# Substitutions in a minibinder against a CST complex protein

The target was a telomere capping, CST complex subunit-domain-containing protein from Hypocreales, possibly one domain of it.

Target sequence: MSRGPPPSKLCFLSQVPAQKTGVKVRFLGCVTSYDTQTATVHLGHVYPRGTNVLVAVDLHLVLETMKPGMTDVGEWVNVVGYVEDGRVQALMIWSTGPLDVGEYERAVEEAMALG

Starting minibinder: MEEKIKELRELAAKLQKSVDENGGADIKYSDLLELAELVSFIREQMGSKVAKNKEVKELIQQALRIADYVPDPRKQ

Structure prediction before any mutation:
Amino acid sequence: MSRGPPPSKLCFLSQVPAQKTGVKVRFLGCVTSYDTQTATVHLGHVYPRGTNVLVAVDLHLVLETMKPGMTDVGEWVNVVGYVEDGRVQALMIWSTGPLDVGEYERAVEEAMALG
Amino acid sequence: MEEKIKELRELAAKLQKSVDENGGADIKYSDLLELAELVSFIREQMGSKVAKNKEVKELIQQALRIADYVPDPRKQ
């Protein structure tokens, strides 16, 4: 019997805009821009090849816990949050540090194939 | 550093127990912030050596899965 919050759905960033409002997601993205006035970062991850998707992520709930540099262009971050009208309200954001993006992509594909 | 890896192992085990027993109902947002701090520290100190340490790699992956259960801070 589960009494806790729903677990997030692991997916590729390119799949996020198709998720319904209210779905909790976890995904990897690379910062392409940051708007300080709206506390919104745009993330991209070109996978599958040929995708050209940017996801707007609202950082208001995480601003006080973010580390310096997480909004720098080129930074890779993990996001857990809720989808709201094709955008994401972040509940948690983690810097990945050194990252093998290809290994991540294969791992997500394997997870999706299983379930 | 072994002390930080031990702290990560112990915190992840505590939080995993809540995930297993009650779907993460006992997990506080502050627990996940502490978990993120430990992961960040270990990744920064070890750099690319994380890939060579199976236990640390698995602990970091476990920590990311535990973060799936982050409570909505708007509902505290």

All structures and binding outcomes here were predicted in silico rather than measured.

## S48->I, L64->I, D68->E

The starting design served as the template, the best binder so far, until a mutant surpassed it. Its S48 had no stable contact, and L64 packed against target N78 and W94. D68 packed against target P7, S8 and R26, hydrogen-bonded to S8 and K24, and formed a salt bridge with R26.

Predicted affinity fell sharply relative to the template. I48 grazed target P98, and I64 lay against R26 and W94. E68 kept the salt bridge but lost P7 and the hydrogen bonds to S8, suggesting that the longer acid fitted poorly.

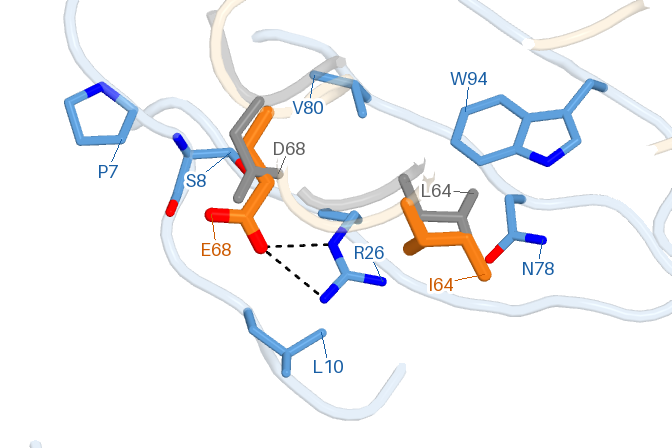
D68->E and L64->I near target S8, R26 and W94, with old side chains gray, new ones orange and target residues blue. Each close-up shows one of several predicted models, with close polar atoms joined by dashes; some don't hold up in repeat predictions, and the text doesn't count them.

## L33->M, K57->E, D68->P

Binder L33 rested on target T65, K57 paired with target E103, and D68 engaged target S8 and R26.

Computationally, this mutant bound far less favorably than the template, and no reliable pose emerged. Both salt bridges were forfeited, and proline, lacking an amide hydrogen, may also have disturbed the fourth helix.

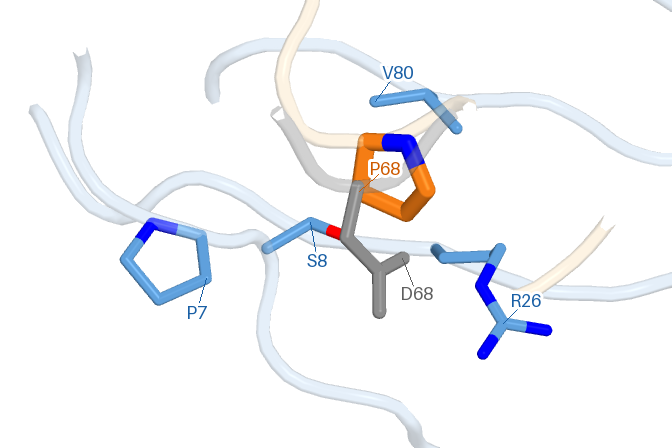
D68->P overlaid on the template's pose, near target P7, S8 and R26.

## L35->I, Y69->L, V70->E

Binder L35 contacted target W94, and Y69 contacted P7. The loop residue V70 packed against target V80 and L91 while its backbone bonded to K24.

The short version: much worse predicted binding. The complex could not be modelled with confidence. Placing a charge against nonpolar V80 and L91 was one plausible cost.

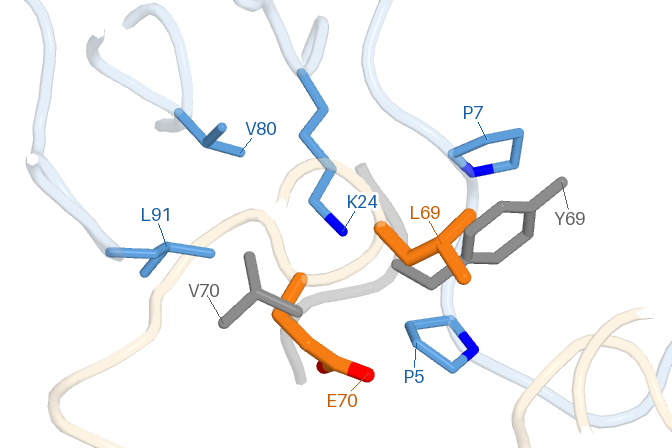
V70->E and Y69->L overlaid on the template's pose, near target P7, V80 and L91.

## G23->S, L35->F, D72->E

Binder G23 brushed target S2, G4 and P5, L35 leaned on W94, and D72 skimmed Y82 and L91.

With these substitutions, binding was expected to drop far below the template's. The pose was uncertain. Serine may have restricted the glycine loop, or phenylalanine crowded W94.

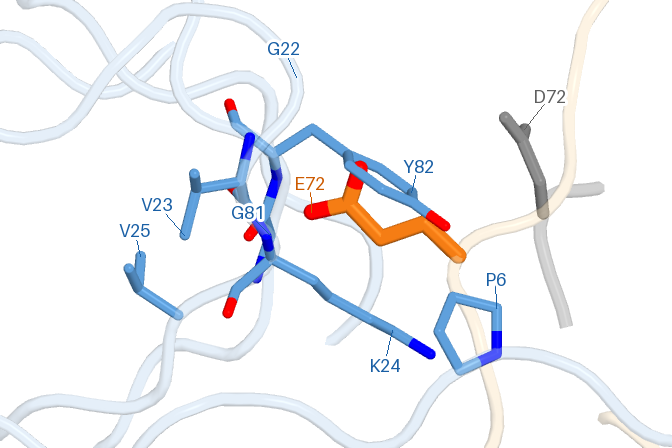
D72->E overlaid on the template's pose, near target K24 and Y82.

## A25->L, R43->H, D68->K

Binder A25 touched target R3, R43 in the second helix hydrogen-bonded to the backbone of target T96 and P98, and D68 paired with target R26.

Modelled affinity decreased steeply, leaving no dependable pose. Lysine would have set a positive charge beside R26, probably turning attraction into repulsion.

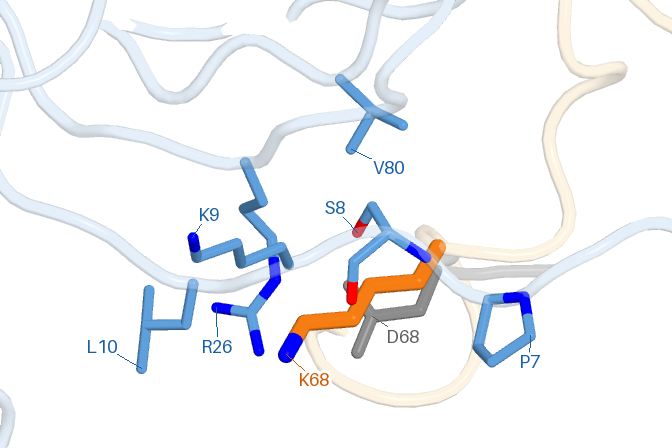
D68->K overlaid on the template's pose, near target S8 and R26.

## L33->V, L64->G, V70->T

Binder L33 lay against target T65, L64 against N78 and W94, and V70 against V80 and L91.

This mutant was computed to bind more favorably and became the template. V33 retained target T65, and the G64 backbone hydrogen-bonded to R26. T70 kept the K24 bond and packed against L91 and M92. Binder S40 gained a bond to the target S95 backbone, while binder A63 left W94. Reduced bulk may have let the helices settle differently, although no substitution could be credited alone.

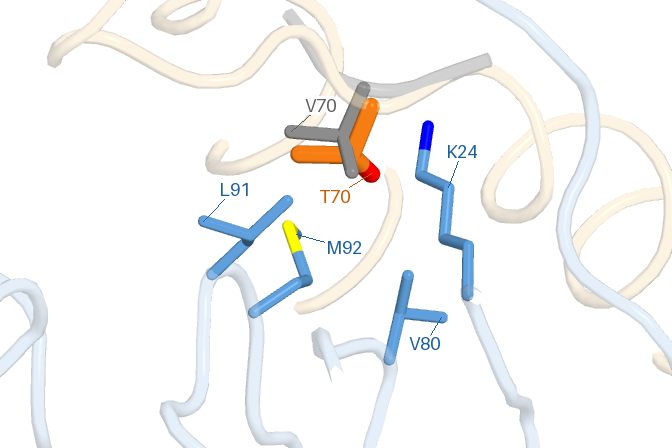
V70->T near target K24, V80, L91 and M92.

## G23->A, G47->D, R74->I

Binder G23 lightly touched target S2, G4 and P5, G47 had no lasting contact, and R74 rested on target L61.

In brief, binding was predicted to be much weaker, with no trustworthy pose. The sparse contacts explained little, but replacing two loop glycines may have strained the backbone.

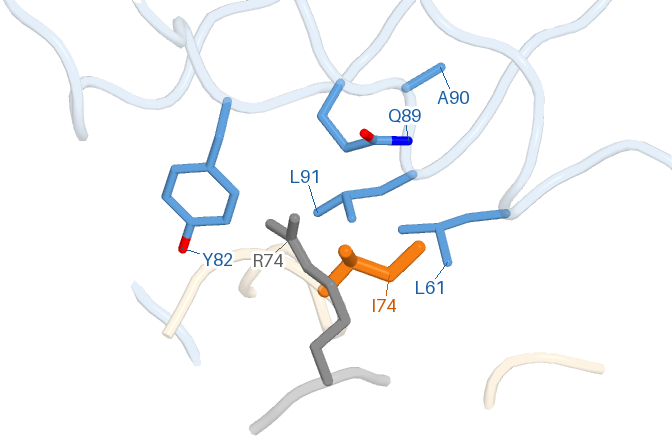
R74->I overlaid on the template's pose, near target L61, Y82 and L91.

## L32->M, R43->T, Q61->A

Binder L32 packed against target M92, R43 met T96, P98 and L99, and Q61 made no consistent contact.

Binding was expected to stay about level, so the template was retained. M32 only grazed target M92, and A61 remained free. T43 kept T96 and bonded to the S95 backbone. Binder A36 shifted from target W94 to M92, V39 gained W94, and the N22 bond to target G4 and E37 salt bridge to target K67 disappeared. Gains and losses apparently balanced.

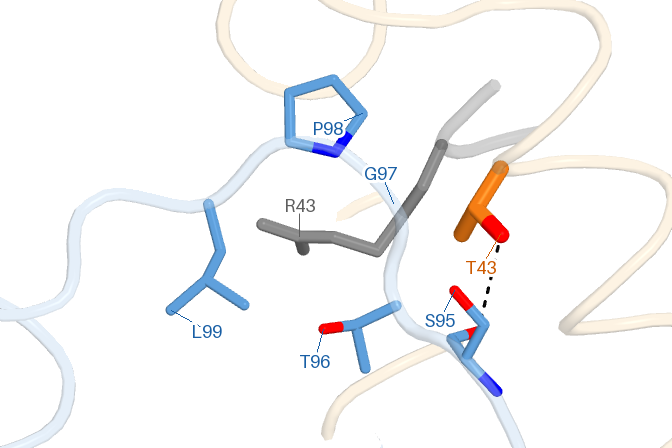
R43->T near target S95, T96 and P98.

## L32->F, V39->F, D68->N

Binder L32 contacted target M92, V39 skimmed W94, and D68 held its network around S8 and R26.

Predicted affinity declined greatly against the template, and no convincing pose remained. Asparagine preserved aspartate's size but not its charge, although the two added rings could equally have crowded the interface.

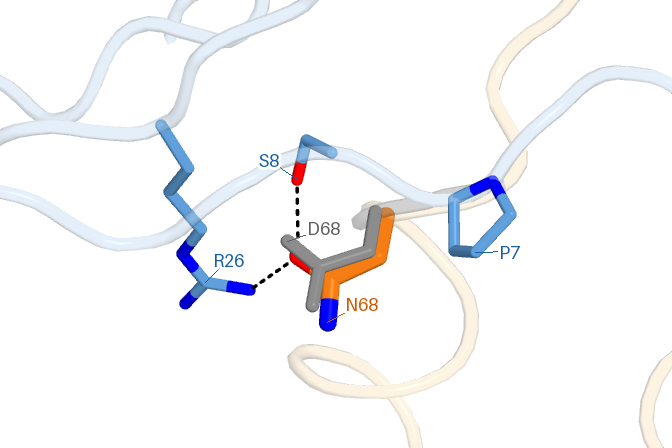
D68->N near target P7, S8 and R26.

## E37->N, E44->K, A67->L

Binder E37 formed a salt bridge with target K67, E44 had no regular partner, and A67 in the fourth helix touched target W94.

Computationally, this mutant outperformed the template and replaced it. N37 still packed against target K67 without the salt bridge, and K44 brushed E75, S95, G97 and P98. L67 covered both target M92 and W94, while binder L32 lost M92. Leucine plausibly filled this hydrophobic patch better, and lysine may have suited acidic E75, but their contributions were not separated.

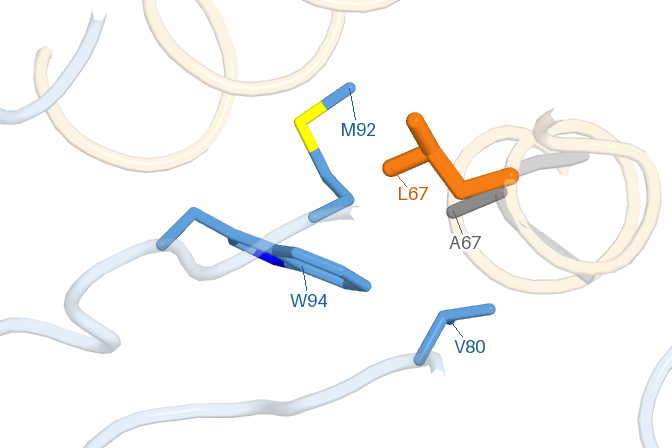
A67->L near target V80, M92 and W94.

## K28->E, R43->T, V50->I

Binder K28 and V50 lacked stable contacts, whereas R43 bonded to the backbone of target T96 and P98.

The short version: worse predicted binding. E28 stayed free, I50 reached target L99, and binder V33 lost M92. T43 touched T96 but, unlike in the earlier threonine mutant, made no replacement hydrogen bond, which may explain the difference.

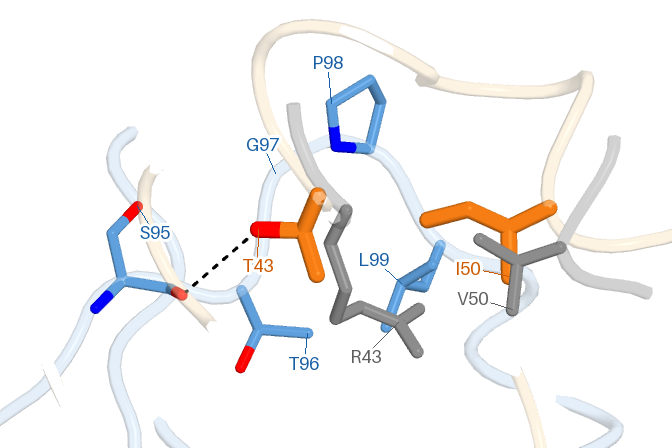
R43->T and V50->I near target T96, P98 and L99.

## R43->I, Y69->I, P71->F

Binder R43 bonded to target T96 and P98, Y69 rested on P7, and P71 grazed P5 and L91.

Binding was expected to fall far short of the template's, and the placement was unreliable. Isoleucine could not supply arginine's side-chain hydrogen bonds, and losing proline may have loosened the final loop.

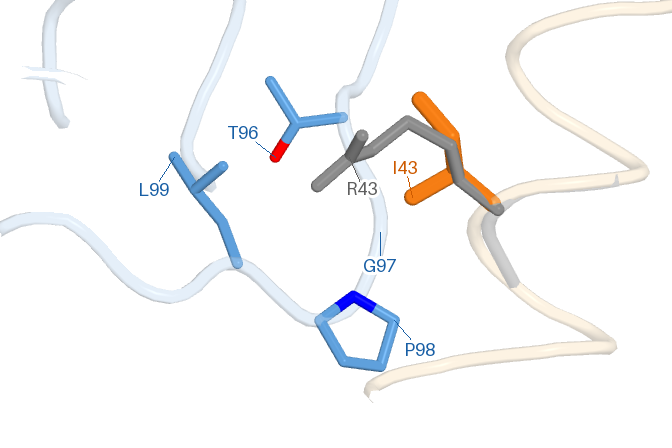
R43->I overlaid on the template's pose, near target T96 and P98.

## R43->I, K57->A, R65->S

Besides R43's bonds to target T96 and P98, these substitutions concerned binder K57, paired with target E103, and R65, which skimmed target R26.

Modelled affinity decreased relative to the template. I43 merely packed against target T96, A57 lost contact, and S65 still brushed R26. The missing polar links probably mattered. The milder decline suggested that R43->I alone had not caused the preceding collapse.

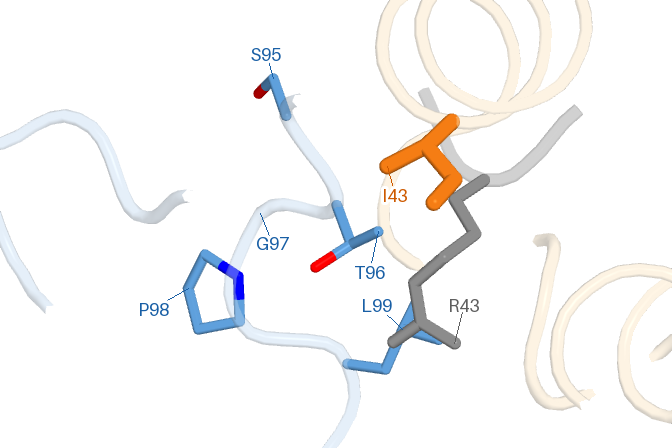
R43->I near target S95, T96 and P98.

## A36->E, V39->I, T70->Q

Binder A36 sat against target M92 and W94, V39 lightly touched W94, and T70 packed against L91 and M92 while bonding to K24.

This mutant was computed to bind far less well, with no credible pose. Longer polar side chains at 36 and 70 probably suited the hydrophobic surface poorly.

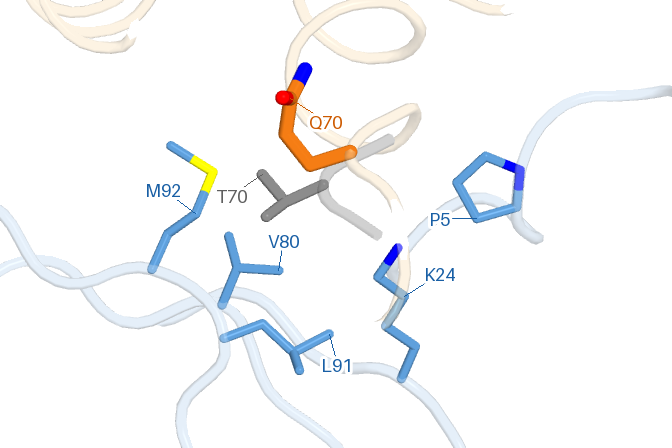
T70->Q near target K24, L91 and M92.

## G24->D, G64->F, L67->M

Binder G24 brushed target G4 and P5, G64 bonded through its backbone to R26, and L67 covered M92 and W94.

In short, binding was predicted to be weaker than the template's. D24 and M67 kept their predecessors' contacts. F64 gained target W94 but lost the R26 bond, and binder A25 left target R3. The ring may have prevented a close approach.

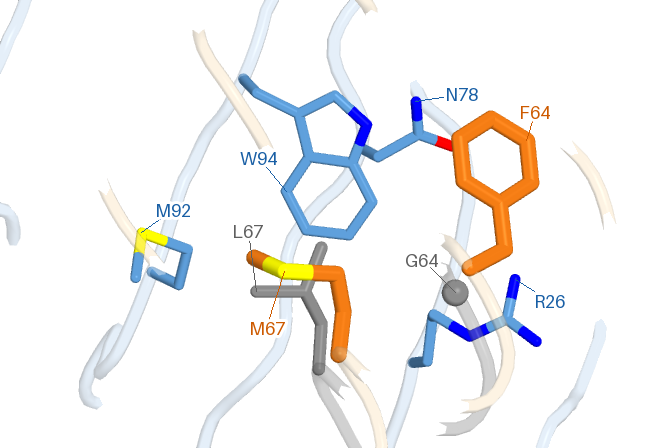
L67->M and G64->F near target R26, M92 and W94.

## V33->S, D68->F, P73->L

Binder V33 packed against target T65 and M92, D68 engaged S8 and R26, and P73 touched L61.

Binding was expected to weaken drastically, and the pose was unresolved. Phenylalanine offered neither aspartate's charge nor its side-chain hydrogen bonding, and serine presumably reduced nonpolar packing.

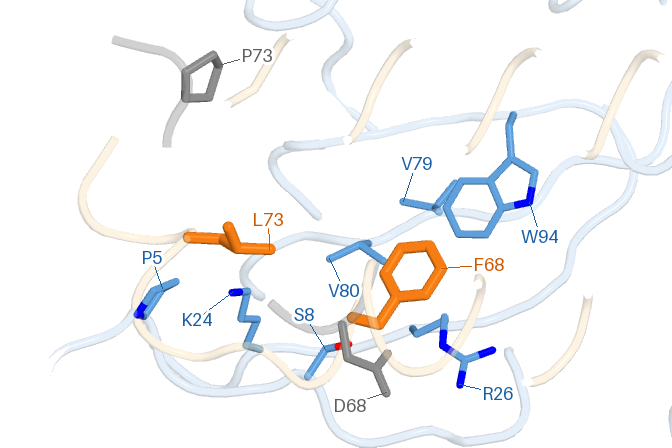
D68->F and P73->L overlaid on the template's pose, with target S8, K24 and R26.

## G47->E, G64->F, R74->Q

Binder G47 skimmed target P98, G64 bonded to R26, and R74 lay against L61.

Predicted affinity fell far below the template's, without a dependable pose. Since the previous G64->F mutant had suffered less, the substitutions at 47 or 74 probably contributed.

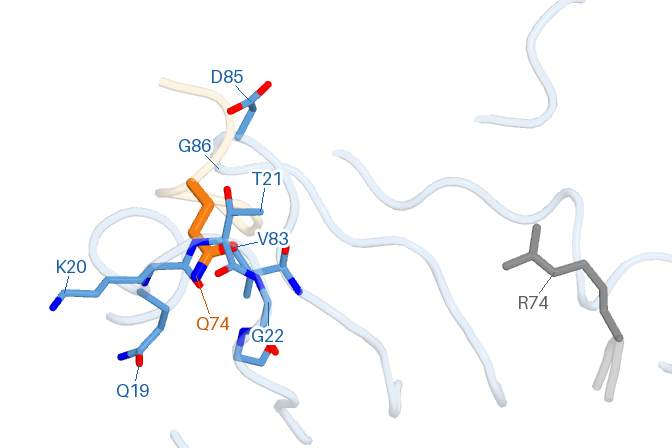
R74->Q overlaid on the template's pose, near target K20, V83 and D85.

## V33->F, V39->I, R43->K

Along the binder's second helix, V33 contacted target T65 and M92, V39 grazed W94, and R43 bonded to T96 and P98.

Computationally, this mutant bound much less favorably and found no secure placement. Phenylalanine may have been too bulky, and lysine kept arginine's charge without its forked hydrogen-bonding group.

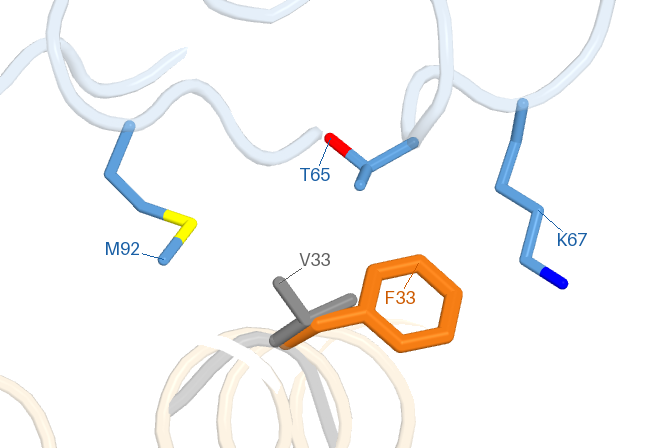
V33->F overlaid on the template's pose, near target T65, K67 and M92.

## V33->E, K44->E, L67->I

Binder V33 met target T65 and M92, K44 brushed E75, S95, G97 and P98, and L67 covered M92 and W94.

The short version: poorer predicted binding. E33 kept only target T65, E44 grazed only P98, and I67 retained both partners. Binder L32 and D72 gained target M92 and Y82, respectively, but A25 lost target R3 and S40 lost S95. Acids may have been unwelcome beside nonpolar M92 and acidic E75.

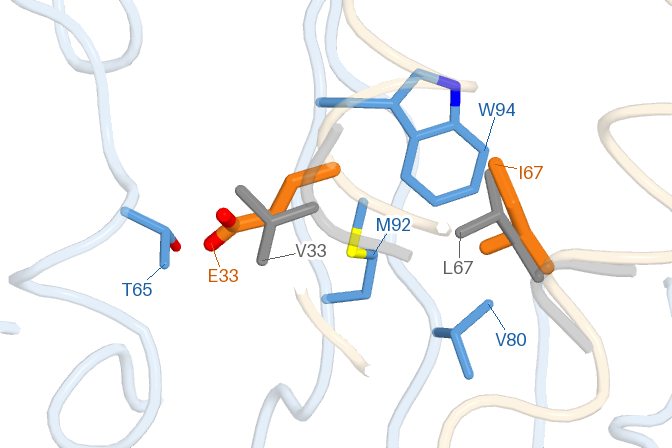
L67->I and V33->E near target T65, M92 and W94.

## The resulting design and the target's preferences

The best design carried L33->V, E37->N, E44->K, L64->G, A67->L and V70->T. It had a confidently modelled interface and was predicted to bind far better than the starting design.

Final minibinder: MEEKIKELRELAAKLQKSVDENGGADIKYSDLVELANLVSFIRKQMGSKVAKNKEVKELIQQAGRILDYTPDPRKQ

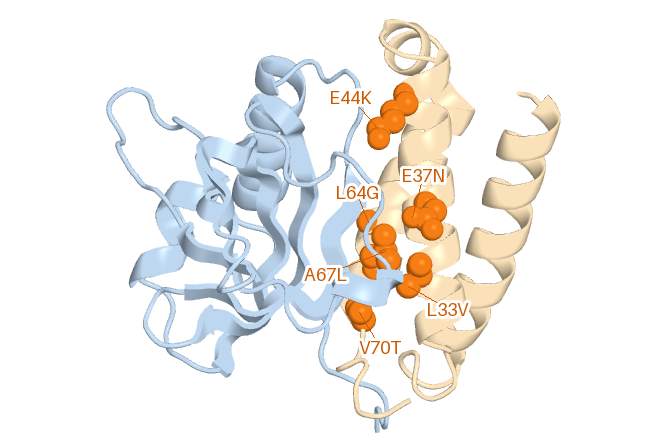
The final complex, with the target pale blue, the binder pale orange and side chains that differ from the start as orange spheres.

Because substitutions always came in groups, the preferences at single positions remained inferences. The predictions favored aspartate at binder position 68, a short acid able to engage both target S8 and R26. Every mutant replacing it fared far worse, even with glutamate or asparagine. Nearby, glycine at binder position 64 was favored over bulky residues.

Target L91, M92 and W94 formed the hydrophobic center. The predictions favored covering it with binder Y29, compact V33 and A36, leucine at 67 and a short, branched threonine at 70. At the edges, they favored binder S40 and R43 bonding to the backbone of target S95, T96 and P98, and binder K57 pairing with target E103. Threonine at 43 was tolerated only in the mutant where it found another hydrogen bond, while the salt bridge to target K67 appeared dispensable.

The predictions argued against new aromatic bulk along the binder's contact helices, acids against the hydrophobic center, and replacement of the loop glycines at 23, 24 and 47.